# Reading a minibinder's interface with a putative pterin-4-alpha-carbinolamine dehydratase

An exposed valine sits among glutamates on a helix of the target, a putative bacterial pterin-4-alpha-carbinolamine dehydratase. This acidic surface with its nonpolar spot is the site for a ranked series of variants of an 86-residue minibinder.

Target sequence: MAKLTDEELEVFLTNTEGWASQGDAIVKDFPFPGFRAAIAFVNRVADRAEEARHHPDIEIRYNHVRISLSTHDAGGVTEKDVAGAAGIDEAADSEAGAAGPDGG

Starting binder sequence: SRMERRMLRAARAVVRVFNEVDEIREAIRIFEERLREARREGIRGKVYFVAVANGKRAFLKFDNPEELRVFLAFMKKLLREAEAAQ

Here is the predicted structure of the unmutated complex.
Amino acid sequence: MAKLTDEELEVFLTNTEGWASQGDAIVKDFPFPGFRAAIAFVNRVADRAEEARHHPDIEIRYNHVRISLSTHDAGGVTEKDVAGAAGIDEAADSEAGAAGPDGG
Amino acid sequence: SRMERRMLRAARAVVRVFNEVDEIREAIRIFEERLREARREGIRGKVYFVAVANGKRAFLKFDNPEELRVFLAFMKKLLREAEAAQ
């Protein structure tokens, strides 16, 4: 699987929120209301990663989660990483949208 | 509008990837089919997809199908400009 060209990567980075190039990876920080919400998000990310057989690096700092995606065999960002990023954004949107008024 | 400026910027970035007229035309067909699919399925939220033409790839996210529609309008404008420059 071939790396994205600089132009292809730029389309992705320009058209998304919060994803940035860092070395051979794309990275994004995800904030949450608290630690339990952050962990729930990480578990959803883990489920997606297992299904895709493509795993991000995950750093958890209390209620902030940093996700890093790259394809080591390609030495950079591939379409697997971009697809992974889209799925992770969806997992984050579900968590952000799940917080309702306290009737629960 | 801010959304329109963002969609124009995205369309211009895509044309740097699909820099031949026939590639732009093919990409537009792919985007149009994605919009039709999203509307058929009643999708109101984010739309993700990959457009592929001539081995080149554009990875795009739109917050809703209306953004994709606006993006397409700009792509068609850029196509006409590219055709005129041939």

All structures here are computed rather than measured, as is every verdict on whether an edit strengthens, weakens or maintains binding.

The binder's first helix lies along the target helix that carries V11, while its first two strands face a surface including target L4, E8, N15 and A86. Each round edits the reference, meaning the best design so far, and is compared with it. Edits always name binder residues.

## Round 1: F49V

Binder F49, on the first strand, has no lasting contact with the target. What does F49V do?

Prediction: The edit is computed to be strongly favorable and enters the reference. V49 makes no lasting contact either, and binder K46 stops packing against target D93 while keeping their salt bridge. The contacts do not explain the gain, though valine may suit the binder's own strand better.

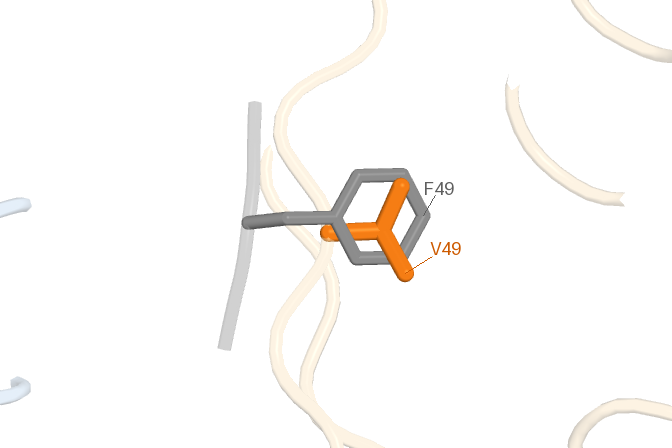
Close-up of F49V, with no target residue near enough to draw; close-ups show the old side chain in gray, the new in orange and target residues in blue. Each close-up shows one of several predicted models, with close polar atoms joined by dashes; the description keeps to bonds found in a majority of the models.

## Round 2: V14T/K46E

Binder V14, on the first helix, rests against target V11, and loop residue K46 pairs with target D93. How does V14T/K46E fare?

Prediction: The pair is computed to be unfavorable and is dropped. T14 only grazes V11, and E46 puts negative charge near target E90 and D93. Binder R57 also loses a salt bridge to target E79, although new contacts form with target N15 and D89. Poorer packing and charge repulsion could both contribute.

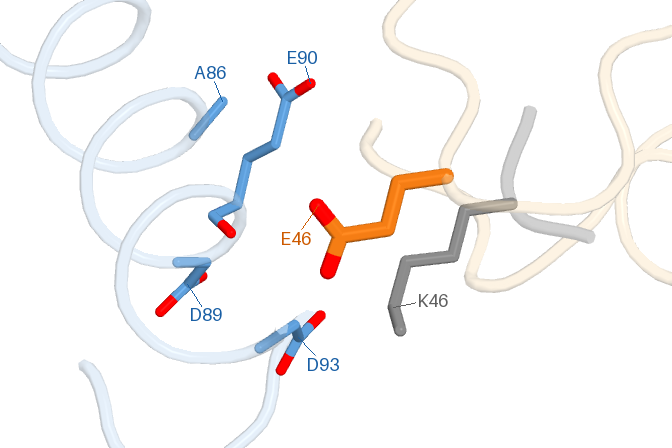
K46E is shown with target A86, D89, E90 and D93.

## Round 3: R57H

Binder R57, on the second strand, forms salt bridges with target E8 and E79 and a hydrogen bond to the backbone of target K3. It also lies against E8 and bonds to it through its own backbone. What follows from R57H?

Prediction: This edit is computed to be strongly unfavorable, so the reference stands. The variant cannot be placed reliably on the target. Histidine is shorter and mostly uncharged, so it probably cannot span arginine's network.

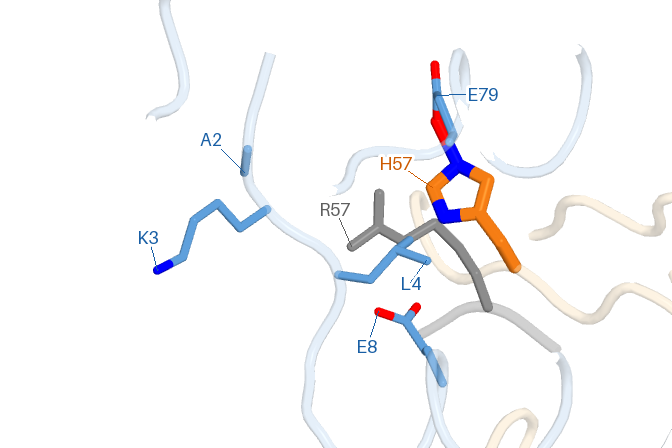
R57H is shown with target A2, K3, L4, E8 and E79.

## Round 4: V14S

Binder V14 meets target V11 in a nonpolar contact. What is the effect of V14S alone?

Prediction: Serine is computed to be unfavorable, and valine stays. S14 hardly reaches V11, much like threonine in round 2, which suggests that this position needs a nonpolar side chain large enough to cover the target's valine.

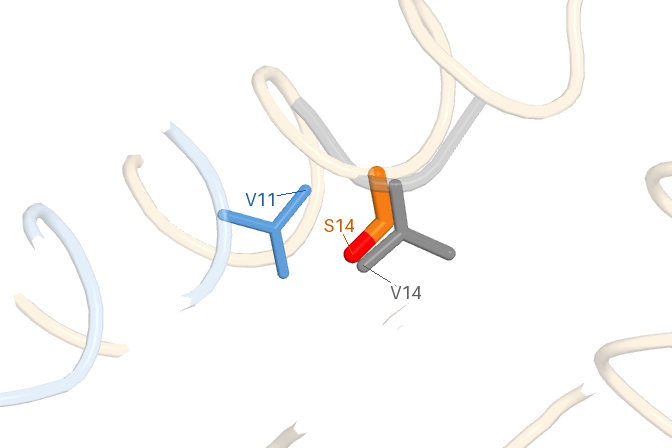
V14S appears beside target V11.

## Round 5: R57K/K61T

Binder R57 links target K3, E8 and E79, while K61, farther along the strand, makes a backbone hydrogen bond to target N15. Where does R57K/K61T rank?

Prediction: Computed to be strongly unfavorable, the pair is set aside. K57 keeps the backbone bond to E8 and pairs with E79, but loses the K3 bond and the packing and salt bridge with E8. T61 retains its backbone bond. Position 57 is thus the likelier cause, suggesting that positive charge alone cannot replace arginine's branched set of hydrogen-bond donors.

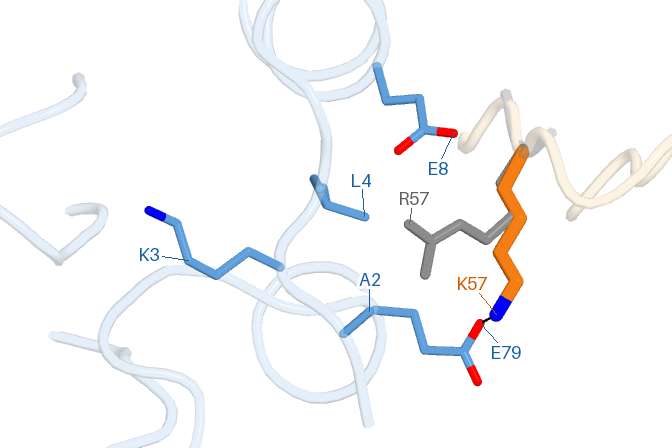
R57K is drawn with target A2, K3, L4, E8 and E79.

## Round 6: M7R/R16Y/R57Y

On the binder's first helix, M7 brushes target N15 and R16 forms a salt bridge with target E10. Binder R57 holds its network around target E8. What does M7R/R16Y/R57Y bring?

Prediction: The combination is computed to be strongly unfavorable and is not kept. No dependable arrangement of the complex emerges. Losing R57 is a plausible cause given round 3, but the other edits may add to it.

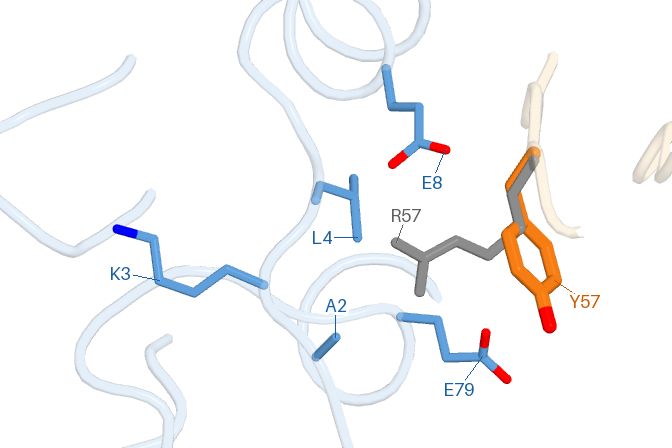
R57Y, with the variant laid onto the earlier design's pose, is shown near target K3, L4, E8 and E79.

## Round 7: A10M/L60V

Binder A10, on the first helix, lightly touches target T14 and N15, and L60, on the second strand, presses against target V11 and N15. How does A10M/L60V compare?

Prediction: The reference holds, as these edits are computed to be unfavorable. M10 settles against N15, but the shorter V60 only skims both of leucine's partners. The packing lost at position 60 may outweigh what methionine adds.

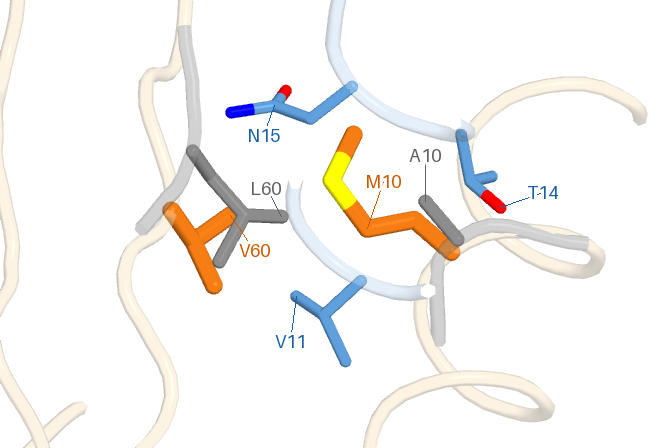
A10M/L60V is shown with target V11, T14 and N15.

## Round 8: R9N

Binder R9, on the first helix, makes only glancing contact with target T14 in the reference. What happens with R9N?

Prediction: The edit is computed to be neutral, and R9 remains. N9 has no persistent target contact, so the arginine's light touch seems to contribute little.

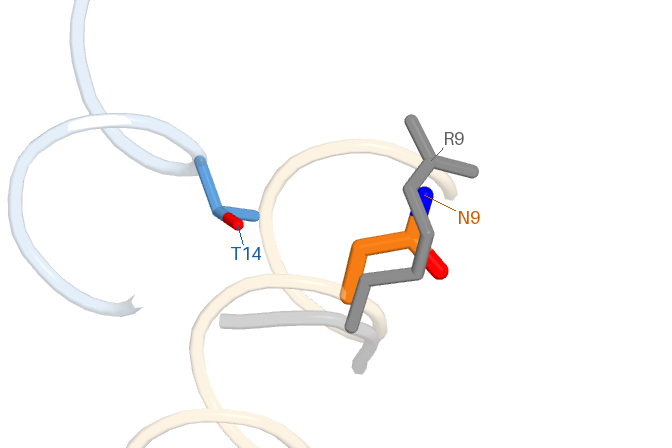
R9N appears next to target T14.

## Round 9: Y48N

Binder Y48, on the first strand, leans on target A86. What does Y48N do?

Prediction: Binding is computed to be about unchanged, and the edit is not adopted. N48 loses regular contact with the target, and the salt bridge from binder K46 to target D93 disappears too. This edge of the interface appears to bear little load.

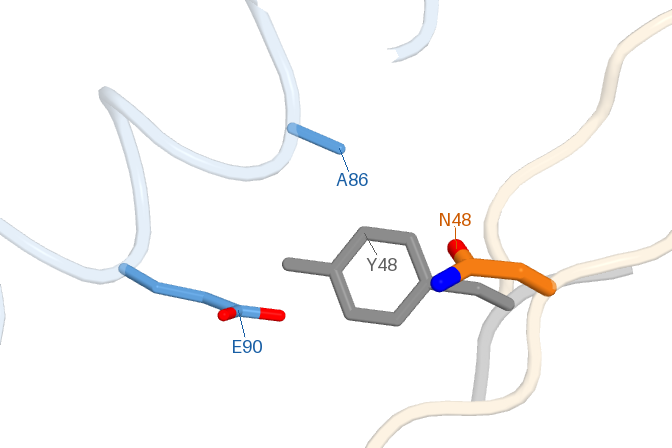
Y48N is drawn with target A86 and E90.

## Round 10: R9D/L60F

Binder R9 grazes target T14, and binder L60 sits against target V11 and N15. What is the outcome of R9D/L60F?

Prediction: Together they are computed to be strongly unfavorable and are discarded. The binder's placement becomes uncertain. Phenylalanine may be too bulky for leucine's space, and aspartate adds negative charge near an acidic helix. Round 8 suggests that merely losing R9 is not the cause.

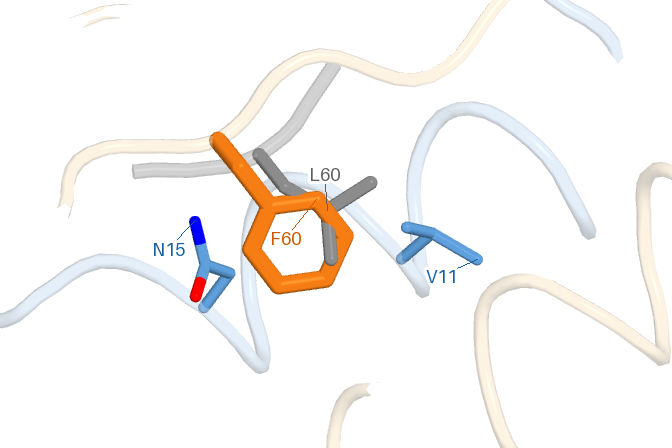
L60F is shown with target V11 and N15.

## Round 11: R9K/D63N

Binder R9 still barely reaches target T14, while D63, in a binder loop, lies near the similarly charged target E17. How does R9K/D63N fare?

Prediction: This pair is computed to be favorable, and both edits join the reference. K9 rests against T14, and N63 has no lasting target contact. Closer packing, relief of repulsion or both could account for the gain.

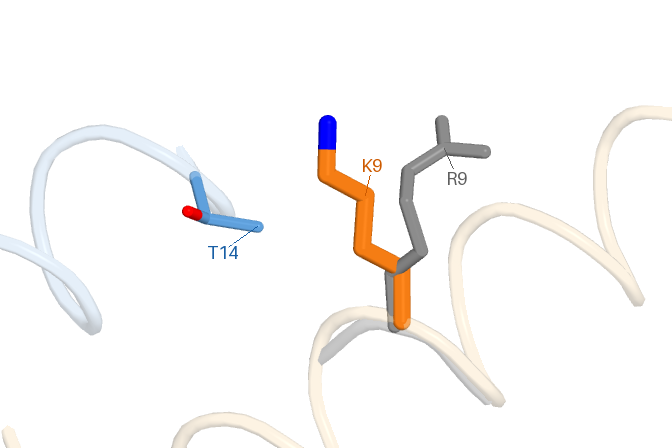
R9K appears beside target T14.

## Round 12: K9N/F59T

Binder K9 lies against target T14, and F59, on the second strand, nestles among target L4, E79 and V82. What follows from K9N/F59T?

Prediction: The result is computed to be strongly unfavorable, leaving the reference as it is. No trustworthy bound structure is obtained. Since asparagine at position 9 is tolerated in round 8, suspicion falls on F59T, whose small polar side chain probably leaves L4 and V82 uncovered.

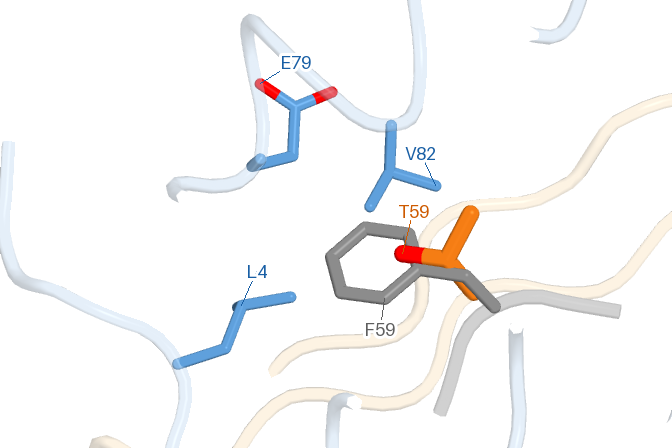
F59T is shown among target L4, E79 and V82.

## Round 13: R16P/R57K

Binder R16 pairs with target E10. Binder R57 now bonds to the backbones of target A2 and K3, pairs with target E8 and touches target E79. Where does R16P/R57K rank?

Prediction: The variant is computed to be strongly unfavorable and goes no further. Its position on the target is unresolved. Proline tends to disrupt helices and cannot form the salt bridge, while lysine may again fail to reproduce arginine's bonds. Their shares cannot be separated.

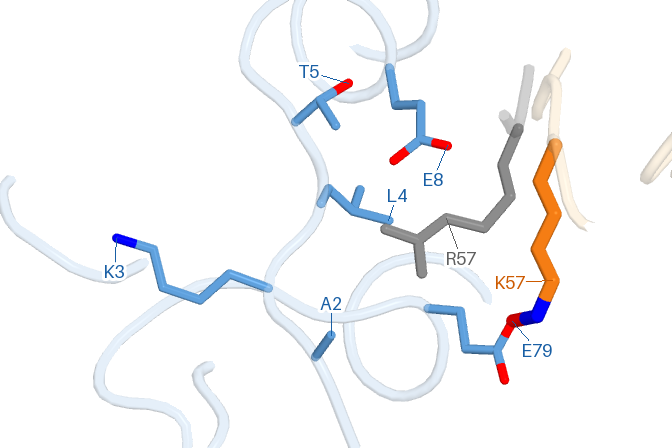
R57K is drawn with target A2, K3, L4, T5, E8 and E79.

## Round 14: L8E/A10L/A53V

Binder A10 skims target T14 and N15. Binder L8, on the first helix, and A53, on the first strand, have no regular target contact. What does L8E/A10L/A53V bring?

Prediction: The trio is computed to be favorable and is carried forward. L10 fits against T14 and N15, while binder E8 and V53 stay off the interface. Binder R57 gains packing with target L4, and L60 loses its packing with target N15. Leucine filling a gap is the most visible explanation, but the other edits could act through the fold.

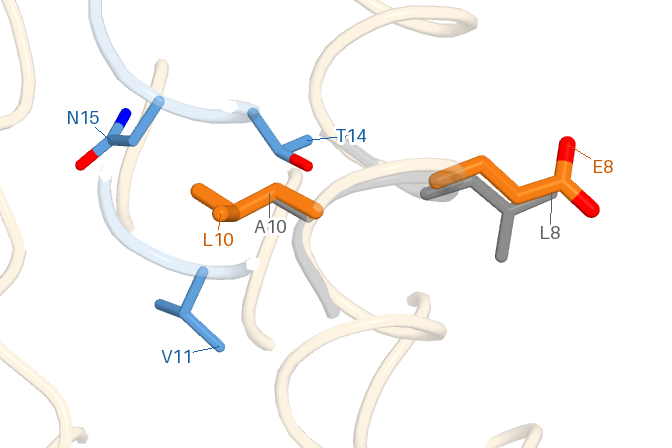
A10L and L8E are shown with target V11, T14 and N15.

## Round 15: L10K/K56A

Binder L10 covers target T14 and N15, and K56, on the second strand, just brushes target E8. How does L10K/K56A compare?

Prediction: Neither edit is kept, because the pair is computed to be strongly unfavorable. K10 touches N15 and hydrogen-bonds to it but gives up T14, and binder R57 slips off target L4. A56 brushes E8 as before. The new bond may be a poor trade for nonpolar packing, and removing a positive charge near E8 may also cost something.

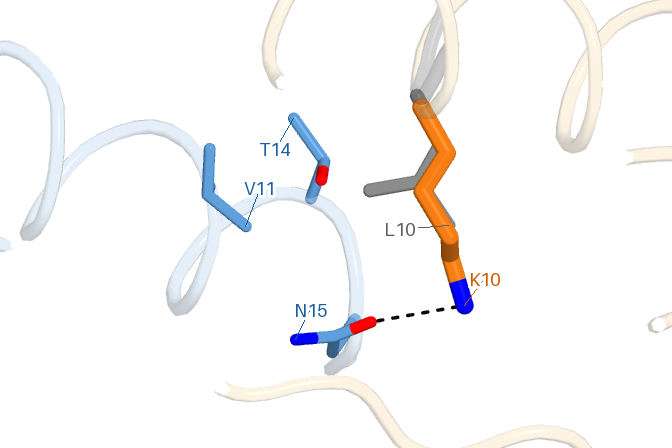
L10K appears with target V11, T14 and N15.

## Round 16: V17L

Binder V17, on the first helix, rests on target E7 and E8. What is the effect of V17L?

Prediction: Leucine is computed to be neutral, so the reference keeps valine. L17 additionally reaches target V11, and binder A13 meets target T14. However, binder R57 loses its packing with target L4, and binder L60 with target V11. The gains and losses plausibly cancel.

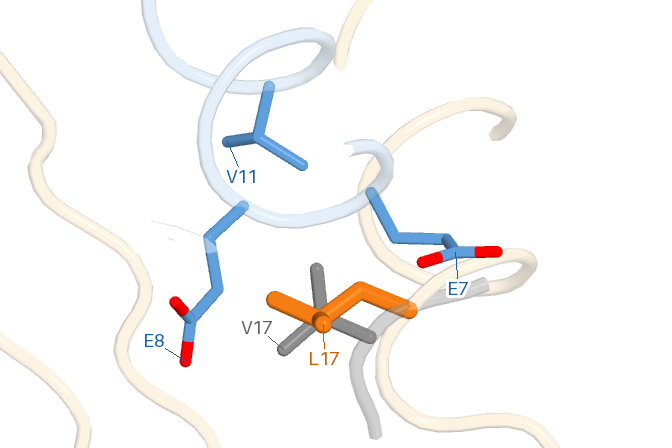
V17L is shown with target E7, E8 and V11.

## Round 17: R16Y

Binder R16 forms a salt bridge with target E10. What does R16Y do on its own?

Prediction: The edit is computed to be unfavorable, and arginine stays. Y16 loses the bridge and only grazes target E7, suggesting that positive charge serves this acidic stretch better than an aromatic ring.

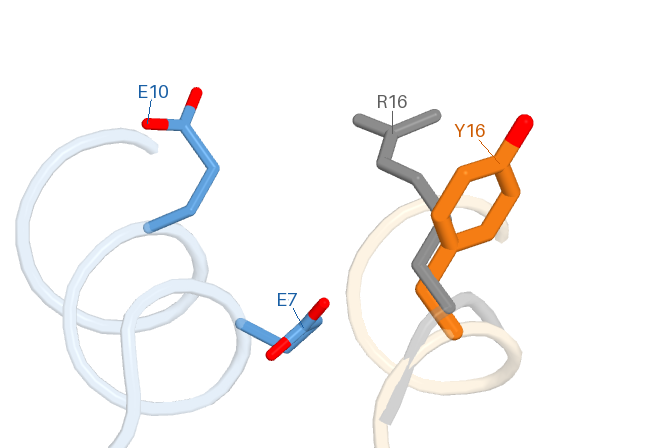
R16Y is drawn with target E7 and E10.

## Round 18: Y48F/F59M

Binder Y48 now hydrogen-bonds to target E90, and binder F59 sits against target L4, E79 and V82. How does Y48F/F59M fare?

Prediction: The pair is computed to be roughly neutral, and the reference is unchanged. F48, lacking the hydroxyl, only skims target A86 and E90, while M59 keeps all three of phenylalanine's partners. Binder R57 gains packing with target E79, and L60 loses it with target V11. Nonpolar bulk seems to matter more than aromaticity at position 59.

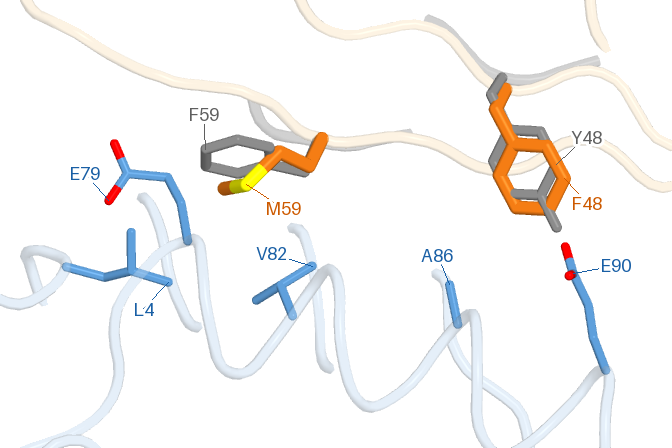
Y48F/F59M is shown with target L4, E79, V82, A86 and E90.

## The resulting design

The best design overall is the reference from round 14, carrying L8E/R9K/A10L/F49V/A53V/D63N. Relative to the start it is computed to be strongly favorable, and its interface is predicted with confidence.

Final binder sequence: SRMERRMEKLARAVVRVFNEVDEIREAIRIFEERLREARREGIRGKVYVVAVVNGKRAFLKFNNPEELRVFLAFMKKLLREAEAAQ

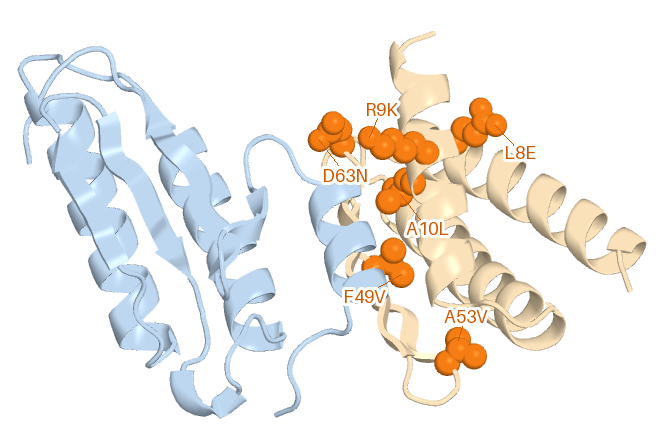
The whole final complex shows the target in pale blue, the binder in pale orange and side chains that differ from the start as orange spheres.

## What this target wants from a binder

The predictions favor arginine at binder position 57, where it joins target E8 to the backbone of target A2 and K3. Every variant lacking it ranks far lower, though only histidine is tried alone. They also favor arginine at binder position 16, opposite target E10.

Nonpolar packing appears to carry the rest. Binder V14 and L60 cover target V11, binder L10 lies over target T14 and N15, and phenylalanine or methionine at position 59 meets target L4 and V82. Away from the interface, valine is strongly preferred to phenylalanine at position 49. Binder positions 9, 17 and 48 tolerate some variation.

The predictions argue against polar side chains at binder position 14. With less certainty, since these edits come in combinations, they also argue against threonine at 59, valine or phenylalanine at 60, lysine at 10, proline within the first helix, and acidic side chains facing the target's carboxylates.